The target is the bacterial putative septation protein SpoVG. The site combines a helical surface, where acidic and hydrophobic side chains mix, with neighbouring strands and loops. The binder is an antibody Fv.

Target sequence: MEITDVRVRKLTNTGKMRALVSVTLDDAFVVHDIKVIEGEKGLFIAMPSRKASDGIFRDIAHPINTETRNIMQKLILDSYIKSLDEPDDVVTSSKEAEKVEVLV

Starting design: VH: EVQLVESGGGLVQPGGSLRLSCAASGFNIIYAYIHWVRQAPGKGLEWIGEIDADKGTANVHEKFKDRFTISVDKAKNSAYLQMNSLRAEDTAVYYCTRTYKYVPPYLQRTVWGQGTLVTVSS VL: DIQLTQSPSSLSASVGDRVTITCRASESIIDDGNNYLQWYQQKPGKAPKLLIYAASILESGVPSRFSGSGSGTDFTLTISSLQPEDFATYYCQQFLSPLTFGQGTKLEIK

Predicted structure:
């Protein structure tokens, strides 16, 4: 499974939620409403969720292993940070977003 | 194009005041900390302070707190350094620089201005 | 404040030499596994130019002869084959806590 596009819509004046993101998988499937959130320890992503009948929010779509979650978060955050160097009302598309080069 | 431009430097007498400006373009200042850094002739880089441009809260180094104030004008996408009670040792090039808030260091996109010269002399 | 101490304070070297500059932090500058260290080059009359961020990642457009290494408190900038345009002063800088800079290392070409 490969992330083939990341589209970022920056949000202003919305407190801790900084962006809405759509991710395209294998040029074939899109996940909407991924959120970039300002947390105490920095930025993180939250998957789209829905309130279940028991009142608990559950993710509609999510990565099922840690490796995939980490790759997805790094790509999304990189795309978000790049979007900060652009006007706030522009949706940013990252068709080249396959892998983030990270040094340990 | 992301750019920071400092202005307001010049010649001032000891005890005088000066206000420096840091005009940002190509990004919205509210995402950032804006830092002021100075460099005296032949000396190293010295951090003066920073401002969270969204909250307007400044953190000025203890060495400067009594004489220097940092502020922001979001509408002008600009930050300011107010310098009072200037001394000869405040003679330096003054830079502004930007770091994005909440960003891990491998994704940080630090930007520097070109600097503005302040000379404090009789 | 986190103090950064560079060594040496100055050095002279010839074109083609391998040059190593060290930076020691007074306390660890790691948070969540990431090093909050940058390296800058500054030529007379110019603003500092970012060379390396996150201790070891090369900034876009910086020649591959520059490299950074180290973690925690001990960091190194290396120039593998010195060129005439590398004559400058080099600074390390941390940004985990209020920004601080090393005192600088002046590199002179013989």
């Amino acid at each position: 499974m490969e992330i083939t596009d990341v589209r970022v819509r920056k949000l202003t004046n919305t407190g801790k939620m900084r962006a809405l993101v759509s991710v395209t998988l294998d040029d074939a499937f899109v996940v909407h409403d991924i959120k970039v959130i300002e947390g105490e320890k920095g930025l993180f992503i939250a998957m789209p969720s829905r309130k279940a009948s028991d009142g608990i929010f559950r993710d509609i779509a999510h990565p099922i292993n840690t490796e995939t979650r980490n790759i997805m978060q790094k790509l999304i955050l990189d795309s978000y940070i790049k979007s900060l160097d652009e006007p706030d009302d522009v949706v940013t598309s990252s068709k080249e977003a396959e892998k983030v080069e990270v040094l340990v | 194009e992301v750019q920071l431009v400092e202005s307001g430097g010049g010649l001032v007498q000891p005890g005088g005041s000066l206000r420096l400006s840091c005009a940002a373009s190509g990004f919205n200042i509210i995402y950032a900390y804006i830092h002021w850094v100075r460099q005296a002739p032949g000396k190293g880089l010295e951090w003066i302070g920073e401002i969270d441009a969204d909250k307007g809260t400044a953190n000025v180094h203890e060495k400067f707190k009594d004489r220097f104030t940092i502020s922001v004008d979001k509408a002008k996408n600009s930050a300011y350094l107010q310098m009072n009670s200037l001394r000869a040792e405040d003679t330096a090039v003054y830079y502004c620089t930007r770091t994005y808030k909440y960003v891990p260091p491998y994704l940080q996109r630090t930007v520097w201005g070109q600097g503005t010269l302040v000379t404090v002399s009789s | 404040d986190i103090q950064l101490t560079q060594s040496p304070s100055s050095l002279s070297a010839s074109v083609g030499d391998r040059v190593t500059i060290t930076c020691r932090a007074s306390e660890s500058i790691i948070d969540d596994g990431n090093n909050y260290l940058q390296w800058y080059q500054q030529k007379p009359g110019k603003a500092p130019k970012l060379l390396i961020y996150a201790a070891s990642i090369l900034e876009s457009g910086v020649p591959s002869r520059f490299s950074g290494s180290g973690s925690g408190t001990d960091f190194t900038l290396t120039i593998s084959s010195l060129q005439p345009e590398d004559f400058a002063t080099y600074y390390c800088q941390q940004f985990l806590s209020p920004l601080t800079f090393g005192q600088g290392t002046k590199l002179e070409i013989k």

Heavy- and light-chain residues carry the prefixes H: and L:, and target residues have none. Numbering is sequential along each chain and follows no antibody scheme. The helical surface includes Lys74, Leu77, Asp78, Ile81, Lys82, Leu84 and Asp85, while the strands supply Arg18, Glu38 and Leu43. All structures and binding changes here are computed predictions, not experimental observations. Each step is made from the best design so far and compared with it.

Q: Summarise the binding consequence of H:Asp54Glu + L:Phe95Ser.

A: Enhanced binding is predicted. In CDR-H2, H:Asp54 has no lasting contact with the target, whereas glutamate, longer by a methylene group, forms a salt bridge with Arg18. The CDR-L3 position makes no stable contact as either phenylalanine or serine. Elsewhere, H:Arg109 gains packing against Lys82. Because the mutations arrive together, neither can take the credit. Both are carried forward.

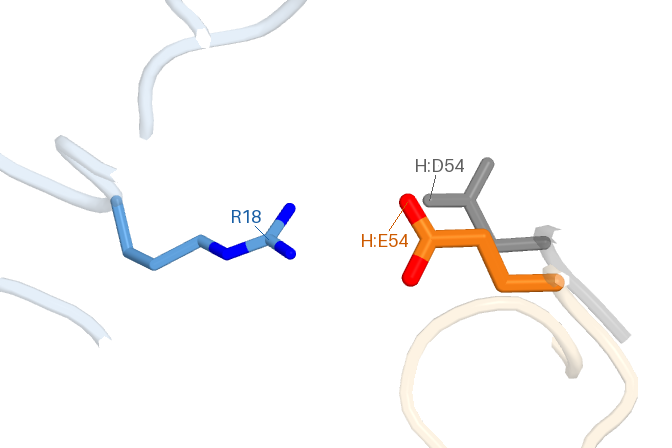
H:Asp54Glu beside Arg18, with the old side chain in gray, the new one in orange and the target residue in blue. Dashes in these pictures mark polar contacts in a single prediction; the text follows the consensus of the predictions, so the two can differ.

Q: Could you estimate whether H:Tyr106Asn + H:Leu107Phe strengthens, weakens or preserves binding?

A: It weakens binding, by this estimate. Both positions lie in CDR-H3. H:Tyr106 rests against Lys74, a contact the smaller asparagine loses. H:Leu107 sits against Leu77 and Asp78, while phenylalanine leaves Leu77 and meets Lys74, Asp78 and Ile81. The flat ring may suit this surface less well, though either mutation could be responsible. Neither is kept.

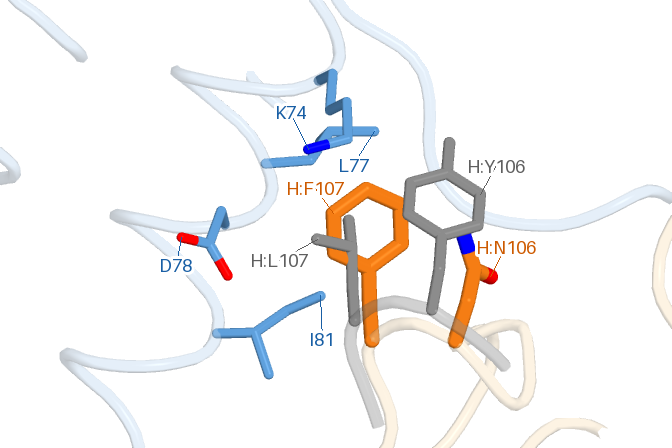
H:Tyr106Asn + H:Leu107Phe with Lys74, Leu77, Asp78 and Ile81.

Q: True or false: H:Phe27Trp + H:Arg98Leu + H:Tyr102Lys strengthens predicted binding.

A: False; modelled binding gets weaker, and the antibody sits differently. In CDR-H1, H:Phe27 only grazes Leu84 and Asp85, while tryptophan lies against Ile81 and Asp85 and hydrogen-bonds to the Ile81 backbone. In CDR-H3, leucine loses the salt bridge from H:Arg98 to Asp85. Lysine replaces the hydrogen bond from H:Tyr102 to Glu38 with a salt bridge and retains the Leu43 contacts, but brings positive charge near Arg18. The lost bridge and possible repulsion may outweigh the gains. The set is dropped.

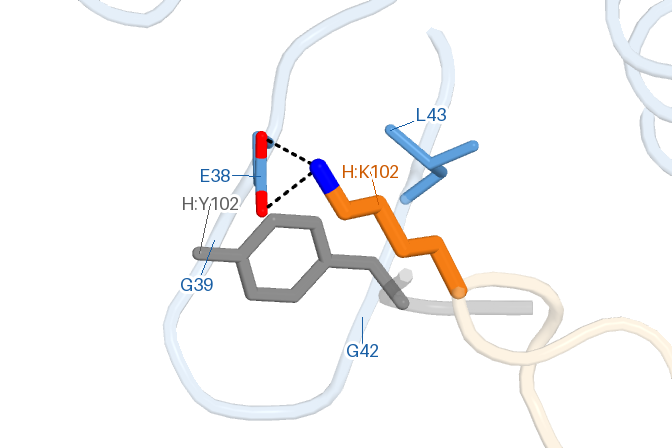
H:Tyr102Lys with Glu38, Gly39, Gly42 and Leu43.

Q: Is H:Asn28Ala + H:Arg98Ser + H:Leu107Thr expected to be affinity-enhancing or affinity-reducing?

A: It is expected to be strongly reducing. Beforehand, H:Asn28 in CDR-H1 hydrogen-bonds to Asp88, H:Arg98 pairs with Asp85, and H:Leu107 covers Leu77 and Asp78. The variant cannot be placed reliably, so its contacts are unknown. Giving up an amide, a charge and hydrophobic surface together plausibly removes too much, and the mutations are discarded.

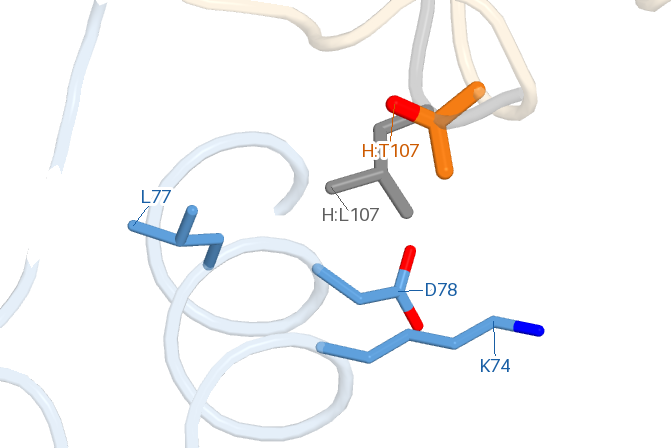
H:Leu107Thr overlaid on the earlier design's pose, with Lys74, Leu77 and Asp78.

Q: Verdict on H:Arg109Phe?

A: Highly detrimental, in the prediction. H:Arg109 in CDR-H3 lies along Ile81, Lys82 and Asp85 and forms a salt bridge with that aspartate. Phenylalanine offers a packing surface but no charge, and no dependable binding arrangement emerges. The position probably needs arginine's reach and charged tip together, so arginine stays.

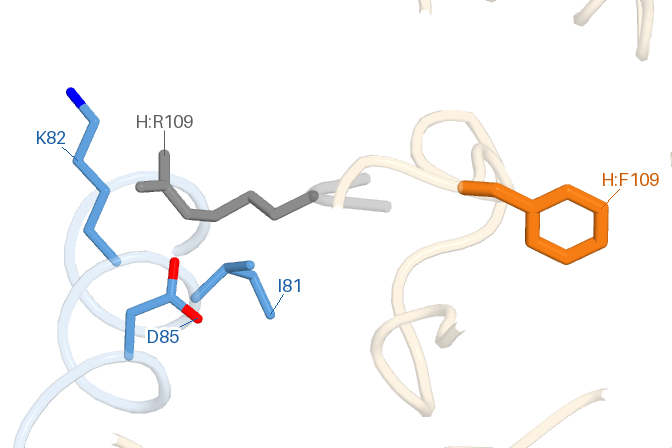
H:Arg109Phe overlaid on the earlier design's pose, with Ile81, Lys82 and Asp85.

Q: How does H:Tyr100Leu compare with the best design so far in affinity?

A: It is predicted to fall far short. H:Tyr100, also in CDR-H3, nestles against Ile81, Leu84 and Asp85, hydrogen-bonding to the backbone of Leu84 and Asp85 and to the Asp85 side chain. Leucine is hydrophobic but has neither ring nor hydroxyl, and the variant's placement is uncertain. Hydrophobicity alone seems insufficient, and the mutation is rejected.

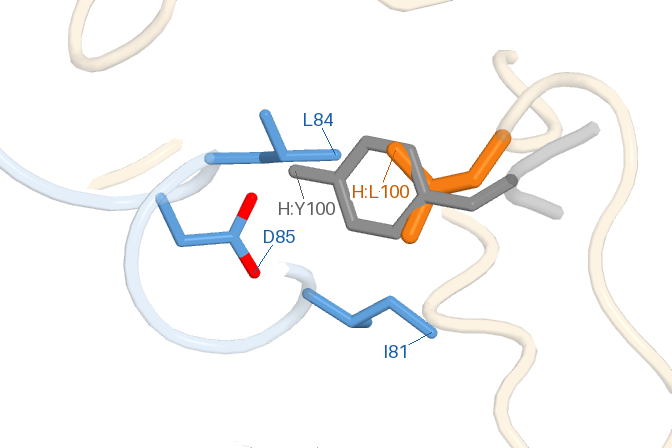
H:Tyr100Leu with Ile81, Leu84 and Asp85.

Q: What is the binding consequence of H:Tyr100Asp?

A: Greatly reduced binding is predicted. Aspartate removes the ring that lies against Ile81 and Leu84, and would put a negative charge near Asp85, where tyrosine hydrogen-bonds. Lost packing and repulsion are reasonable inferences, although there is no trustworthy model of this complex to check them against. Tyrosine remains.

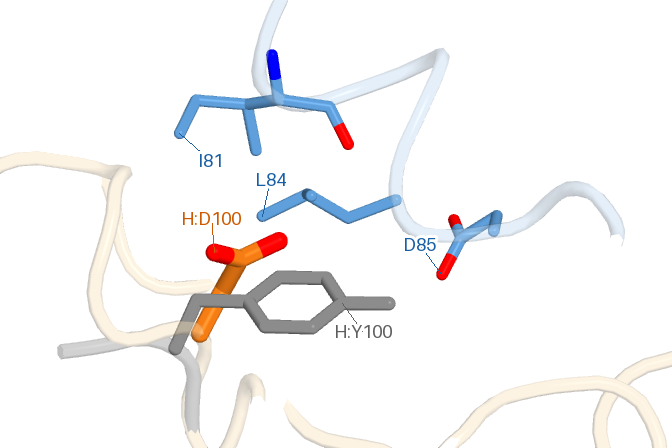
H:Tyr100Asp superimposed on the earlier design's pose, with Ile81, Leu84 and Asp85.

Q: By your best estimate, does H:Phe27Tyr + H:Tyr102Arg strengthen, weaken or preserve binding?

A: It roughly preserves it, by this estimate. H:Tyr27 settles against Asp85, which phenylalanine only brushes. H:Arg102 stays against Glu38, exchanges tyrosine's hydrogen bond there for a salt bridge, and hydrogen-bonds to the Glu40 backbone. However, both the packing and the backbone hydrogen bond with Leu43 disappear. Gains and losses may cancel, and the pair is not adopted.

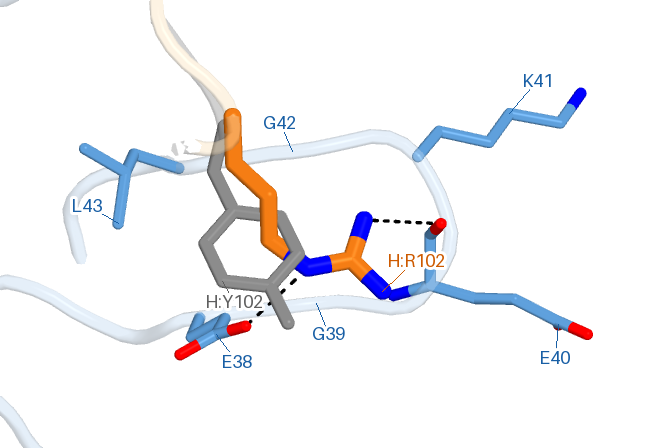
H:Tyr102Arg with the target stretch from Glu38 to Leu43.

Q: True or false: H:Leu107Tyr strengthens predicted binding.

A: False; computed binding gets much weaker. Leucine fits against Leu77 and Asp78, but with tyrosine the antibody finds no convincing position on the target. Together with the earlier phenylalanine and threonine variants, this suggests that the spot suits an aliphatic side chain of leucine's size and shape. Leucine is retained.

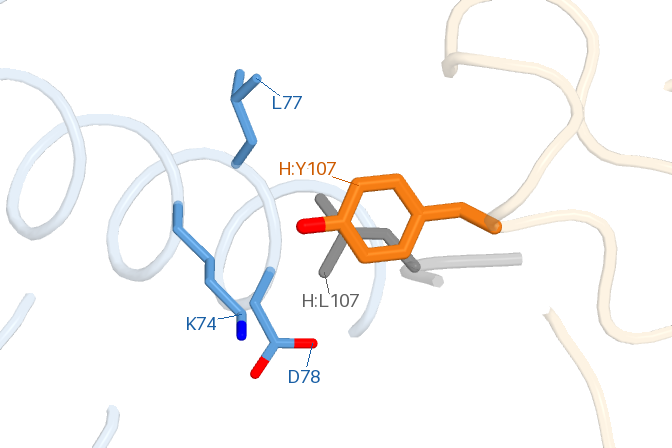
H:Leu107Tyr overlaid on the earlier design's pose, with Lys74, Leu77 and Asp78.

Q: Is H:Gly26Asn + H:Arg98Glu + H:Tyr100Thr expected to enhance or reduce affinity?

A: It is expected to reduce it sharply. H:Gly26 in CDR-H1 skims Leu84, Asp85 and Glu86, and asparagine adds bulk there. Glutamate reverses the charge with which H:Arg98 pairs with Asp85, and threonine lacks the ring and reach of H:Tyr100. Any of these could contribute, and the modelled complex is too uncertain to show new contacts. None is kept.

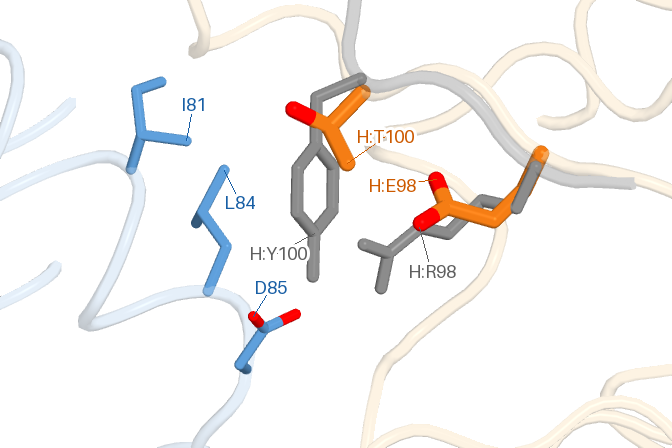
H:Arg98Glu + H:Tyr100Thr superimposed on the earlier design's pose, with Ile81, Leu84 and Asp85.

Q: Verdict on H:Tyr102Gly?

A: Beneficial, in the prediction. Tyrosine hydrogen-bonds to Glu38 and leans on Glu38 and Leu43. Glycine gives up those contacts and keeps only the backbone-to-backbone hydrogen bond with Leu43, which needs no side chain. The contacts do not explain the improvement; perhaps glycine's flexibility lets CDR-H3 meet the strand with less strain. The mutation is carried forward.

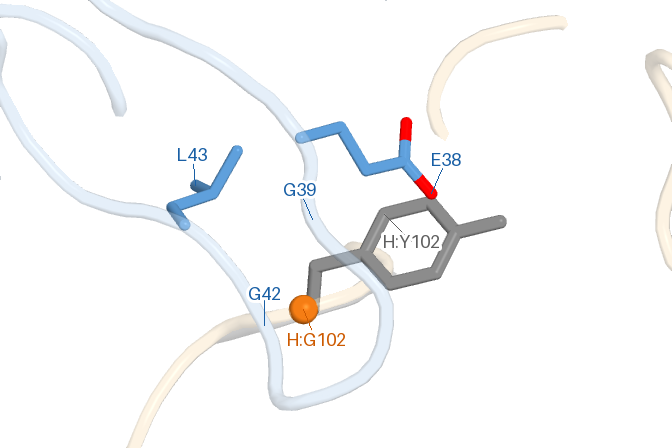
H:Tyr102Gly with Glu38, Gly39, Gly42 and Leu43.

Q: I would like to know how H:Arg109Lys compares in affinity with the best design so far.

A: Its predicted affinity falls far short. Lysine keeps the positive charge, yet holds neither arginine's salt bridge with Asp85 nor its packing against Ile81 and Lys82. H:Tyr100 also loses touch with Ile81, while H:Lys101 gains contact with Glu38. Arginine's longer reach and broad guanidinium group appear to matter beyond charge alone, so it stays.

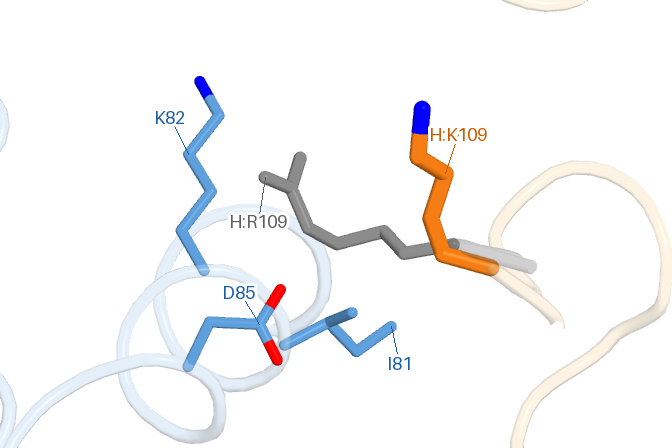
H:Arg109Lys with Ile81, Lys82 and Asp85.

Q: Summarise the effect of H:Lys101Arg + L:Ser97Thr + L:Leu99Gln on binding.

A: Enhanced binding is predicted. H:Lys101 in CDR-H3 sits near the similarly charged Arg18. Arginine remains close to it but adds a salt bridge with Glu38, which may offset the repulsion. Neither CDR-L3 position holds a contact with the target before or after. The bridge is a plausible cause, though indirect light-chain effects cannot be excluded. All three mutations are carried forward.

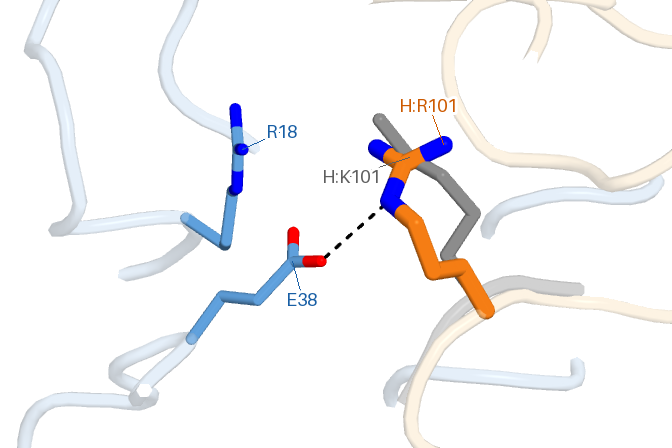
H:Lys101Arg with Arg18 and Glu38.

Q: Could you estimate whether H:Tyr100Val + H:Arg109Asp strengthens, weakens or preserves binding?

A: It weakens binding greatly, by this estimate. Both positions lose their hold on the helix around Ile81 and Asp85, and the antibody shifts to a different placement. There, H:Val100 touches Met17, while H:Asp109 lies against Lys16 and hydrogen-bonds to its backbone. Valine lacks tyrosine's ring and hydroxyl, and aspartate would repel Asp85, which probably makes the original arrangement unfavourable. Both mutations are dropped.

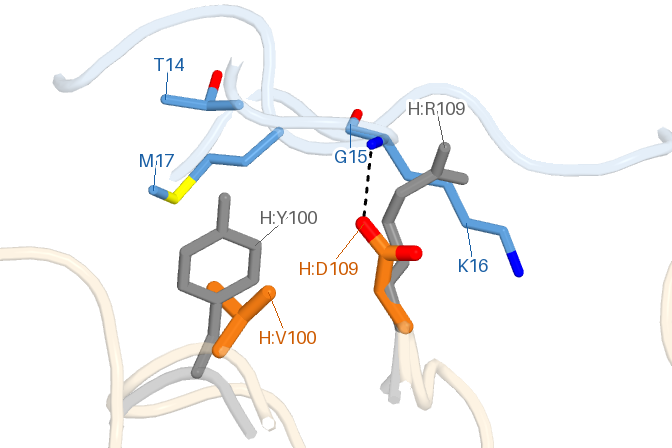
H:Tyr100Val + H:Arg109Asp, with the earlier binder overlaid on the variant's pose, beside Thr14, Gly15, Lys16 and Met17.

Q: True or false: H:Tyr106Ala + H:Thr110Ile + L:Ile30Ser strengthens predicted binding.

A: False; modelled binding is essentially unchanged. Alanine loses the contact between H:Tyr106 and Lys74, but neighbouring H:Leu107 now reaches that lysine, possibly compensating. The other positions, in CDR-H3 and CDR-L1, make no persistent target contact in either form. The tyrosine ring seems dispensable in this combination, but the set is not adopted.

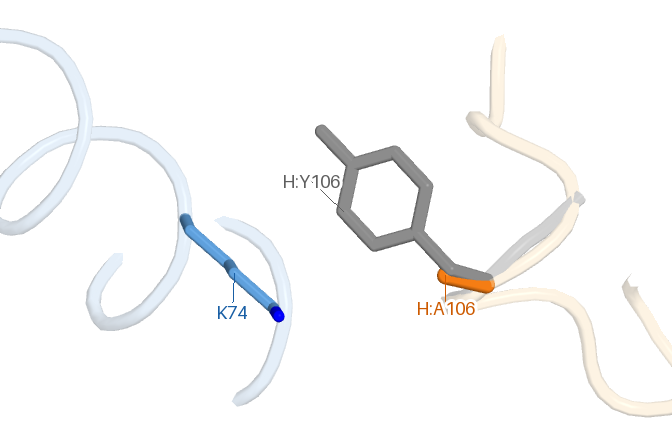
H:Tyr106Ala with Lys74.

Q: Is H:Glu54Asp expected to be affinity-enhancing or affinity-reducing?

A: It is expected to be neither. Returning to the shorter starting residue removes the salt bridge with Arg18, but also ends a close approach to the similarly charged Glu38, and H:Tyr31 comes to rest against Arg18. These effects may balance. Glutamate thus shows no clear advantage in this background, which cautions against crediting the first step's gain to its bridge. The best design so far keeps H:Glu54.

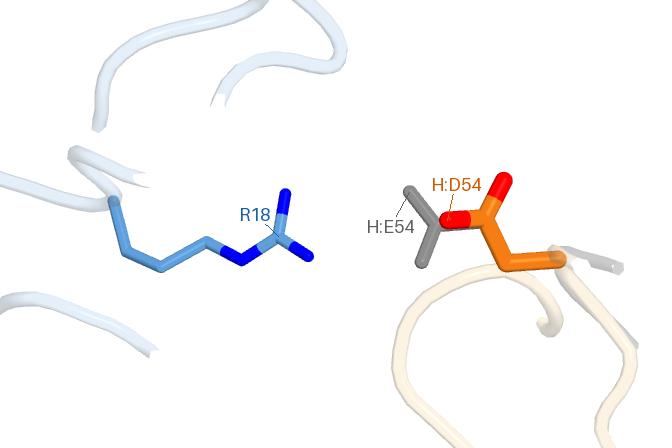
H:Glu54Asp with Arg18.

Q: Verdict on H:Arg98Asn + H:Tyr100Thr + H:Gly102Glu?

A: Highly detrimental, in the prediction. Asparagine cannot form the salt bridge that H:Arg98 makes with Asp85, and threonine is probably too small to span Ile81, Leu84 and Asp85 as tyrosine does. Glutamate replaces the glycine whose backbone pairs with Leu43, and could bring negative charge near Glu38. The variant has no reliable placement, and the three effects cannot be separated. None of the mutations is kept.

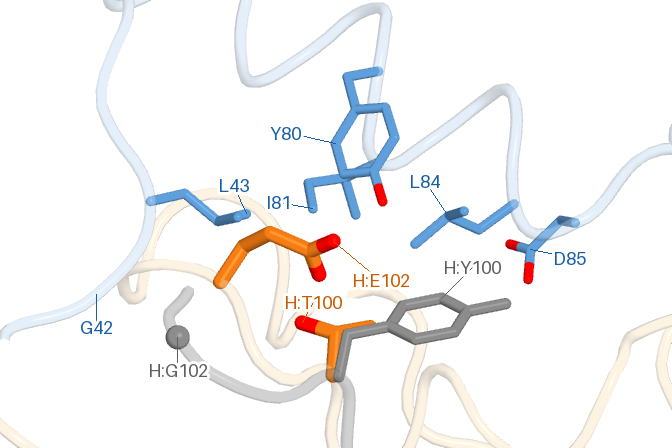
H:Tyr100Thr + H:Gly102Glu overlaid on the earlier design's pose, with Gly42, Leu43, Tyr80, Ile81, Leu84 and Asp85.

Q: Which design is best overall?

A: It is the one from the thirteenth step, carrying H:Asp54Glu + H:Lys101Arg + H:Tyr102Gly + L:Phe95Ser + L:Ser97Thr + L:Leu99Gln. It is predicted to bind far better than the starting design, and its interface is modelled with confidence.

Final design: VH: EVQLVESGGGLVQPGGSLRLSCAASGFNIIYAYIHWVRQAPGKGLEWIGEIDAEKGTANVHEKFKDRFTISVDKAKNSAYLQMNSLRAEDTAVYYCTRTYRGVPPYLQRTVWGQGTLVTVSS VL: DIQLTQSPSSLSASVGDRVTITCRASESIIDDGNNYLQWYQQKPGKAPKLLIYAASILESGVPSRFSGSGSGTDFTLTISSLQPEDFATYYCQQSLTPQTFGQGTKLEIK

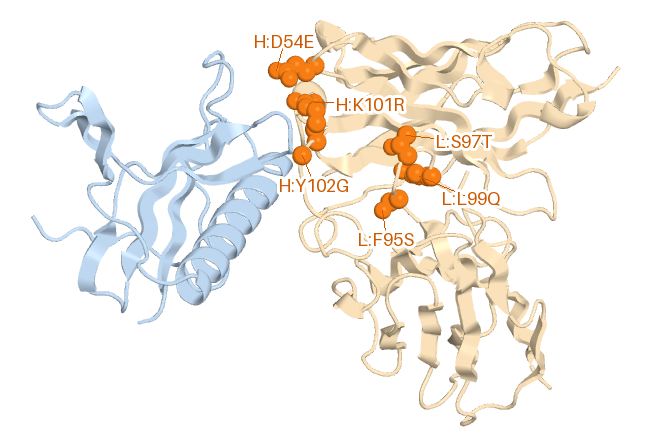
The whole final complex, with the target in pale blue, the binder in pale orange and the side chains that differ from the start as orange spheres.

Q: What does this target want from a binder?

A: The predictions favour an interface carried by CDR-H3 and centred on the helix around Ile81 and Asp85. H:Tyr100 supplies a ring for packing and a hydroxyl for hydrogen bonding, H:Arg109 combines packing with a salt bridge to Asp85, and H:Leu107 fits an aliphatic side chain against Leu77 and Asp78. H:Arg98 also pairs with Asp85 and looks worth keeping, although it is only ever replaced alongside other residues.

On the strands, the predictions favour glycine at H:102, with its backbone bonded to Leu43. Arginine at H:101 reaches Glu38 and may help, but its effect is not separated from the accompanying light-chain mutations. Either acidic residue serves at H:54, and H:Tyr106 appears replaceable in at least one combination.

The predictions argue against smaller side chains at H:100, aromatic rings at H:107, acidic residues facing Asp85, and replacing H:Arg109, even with lysine.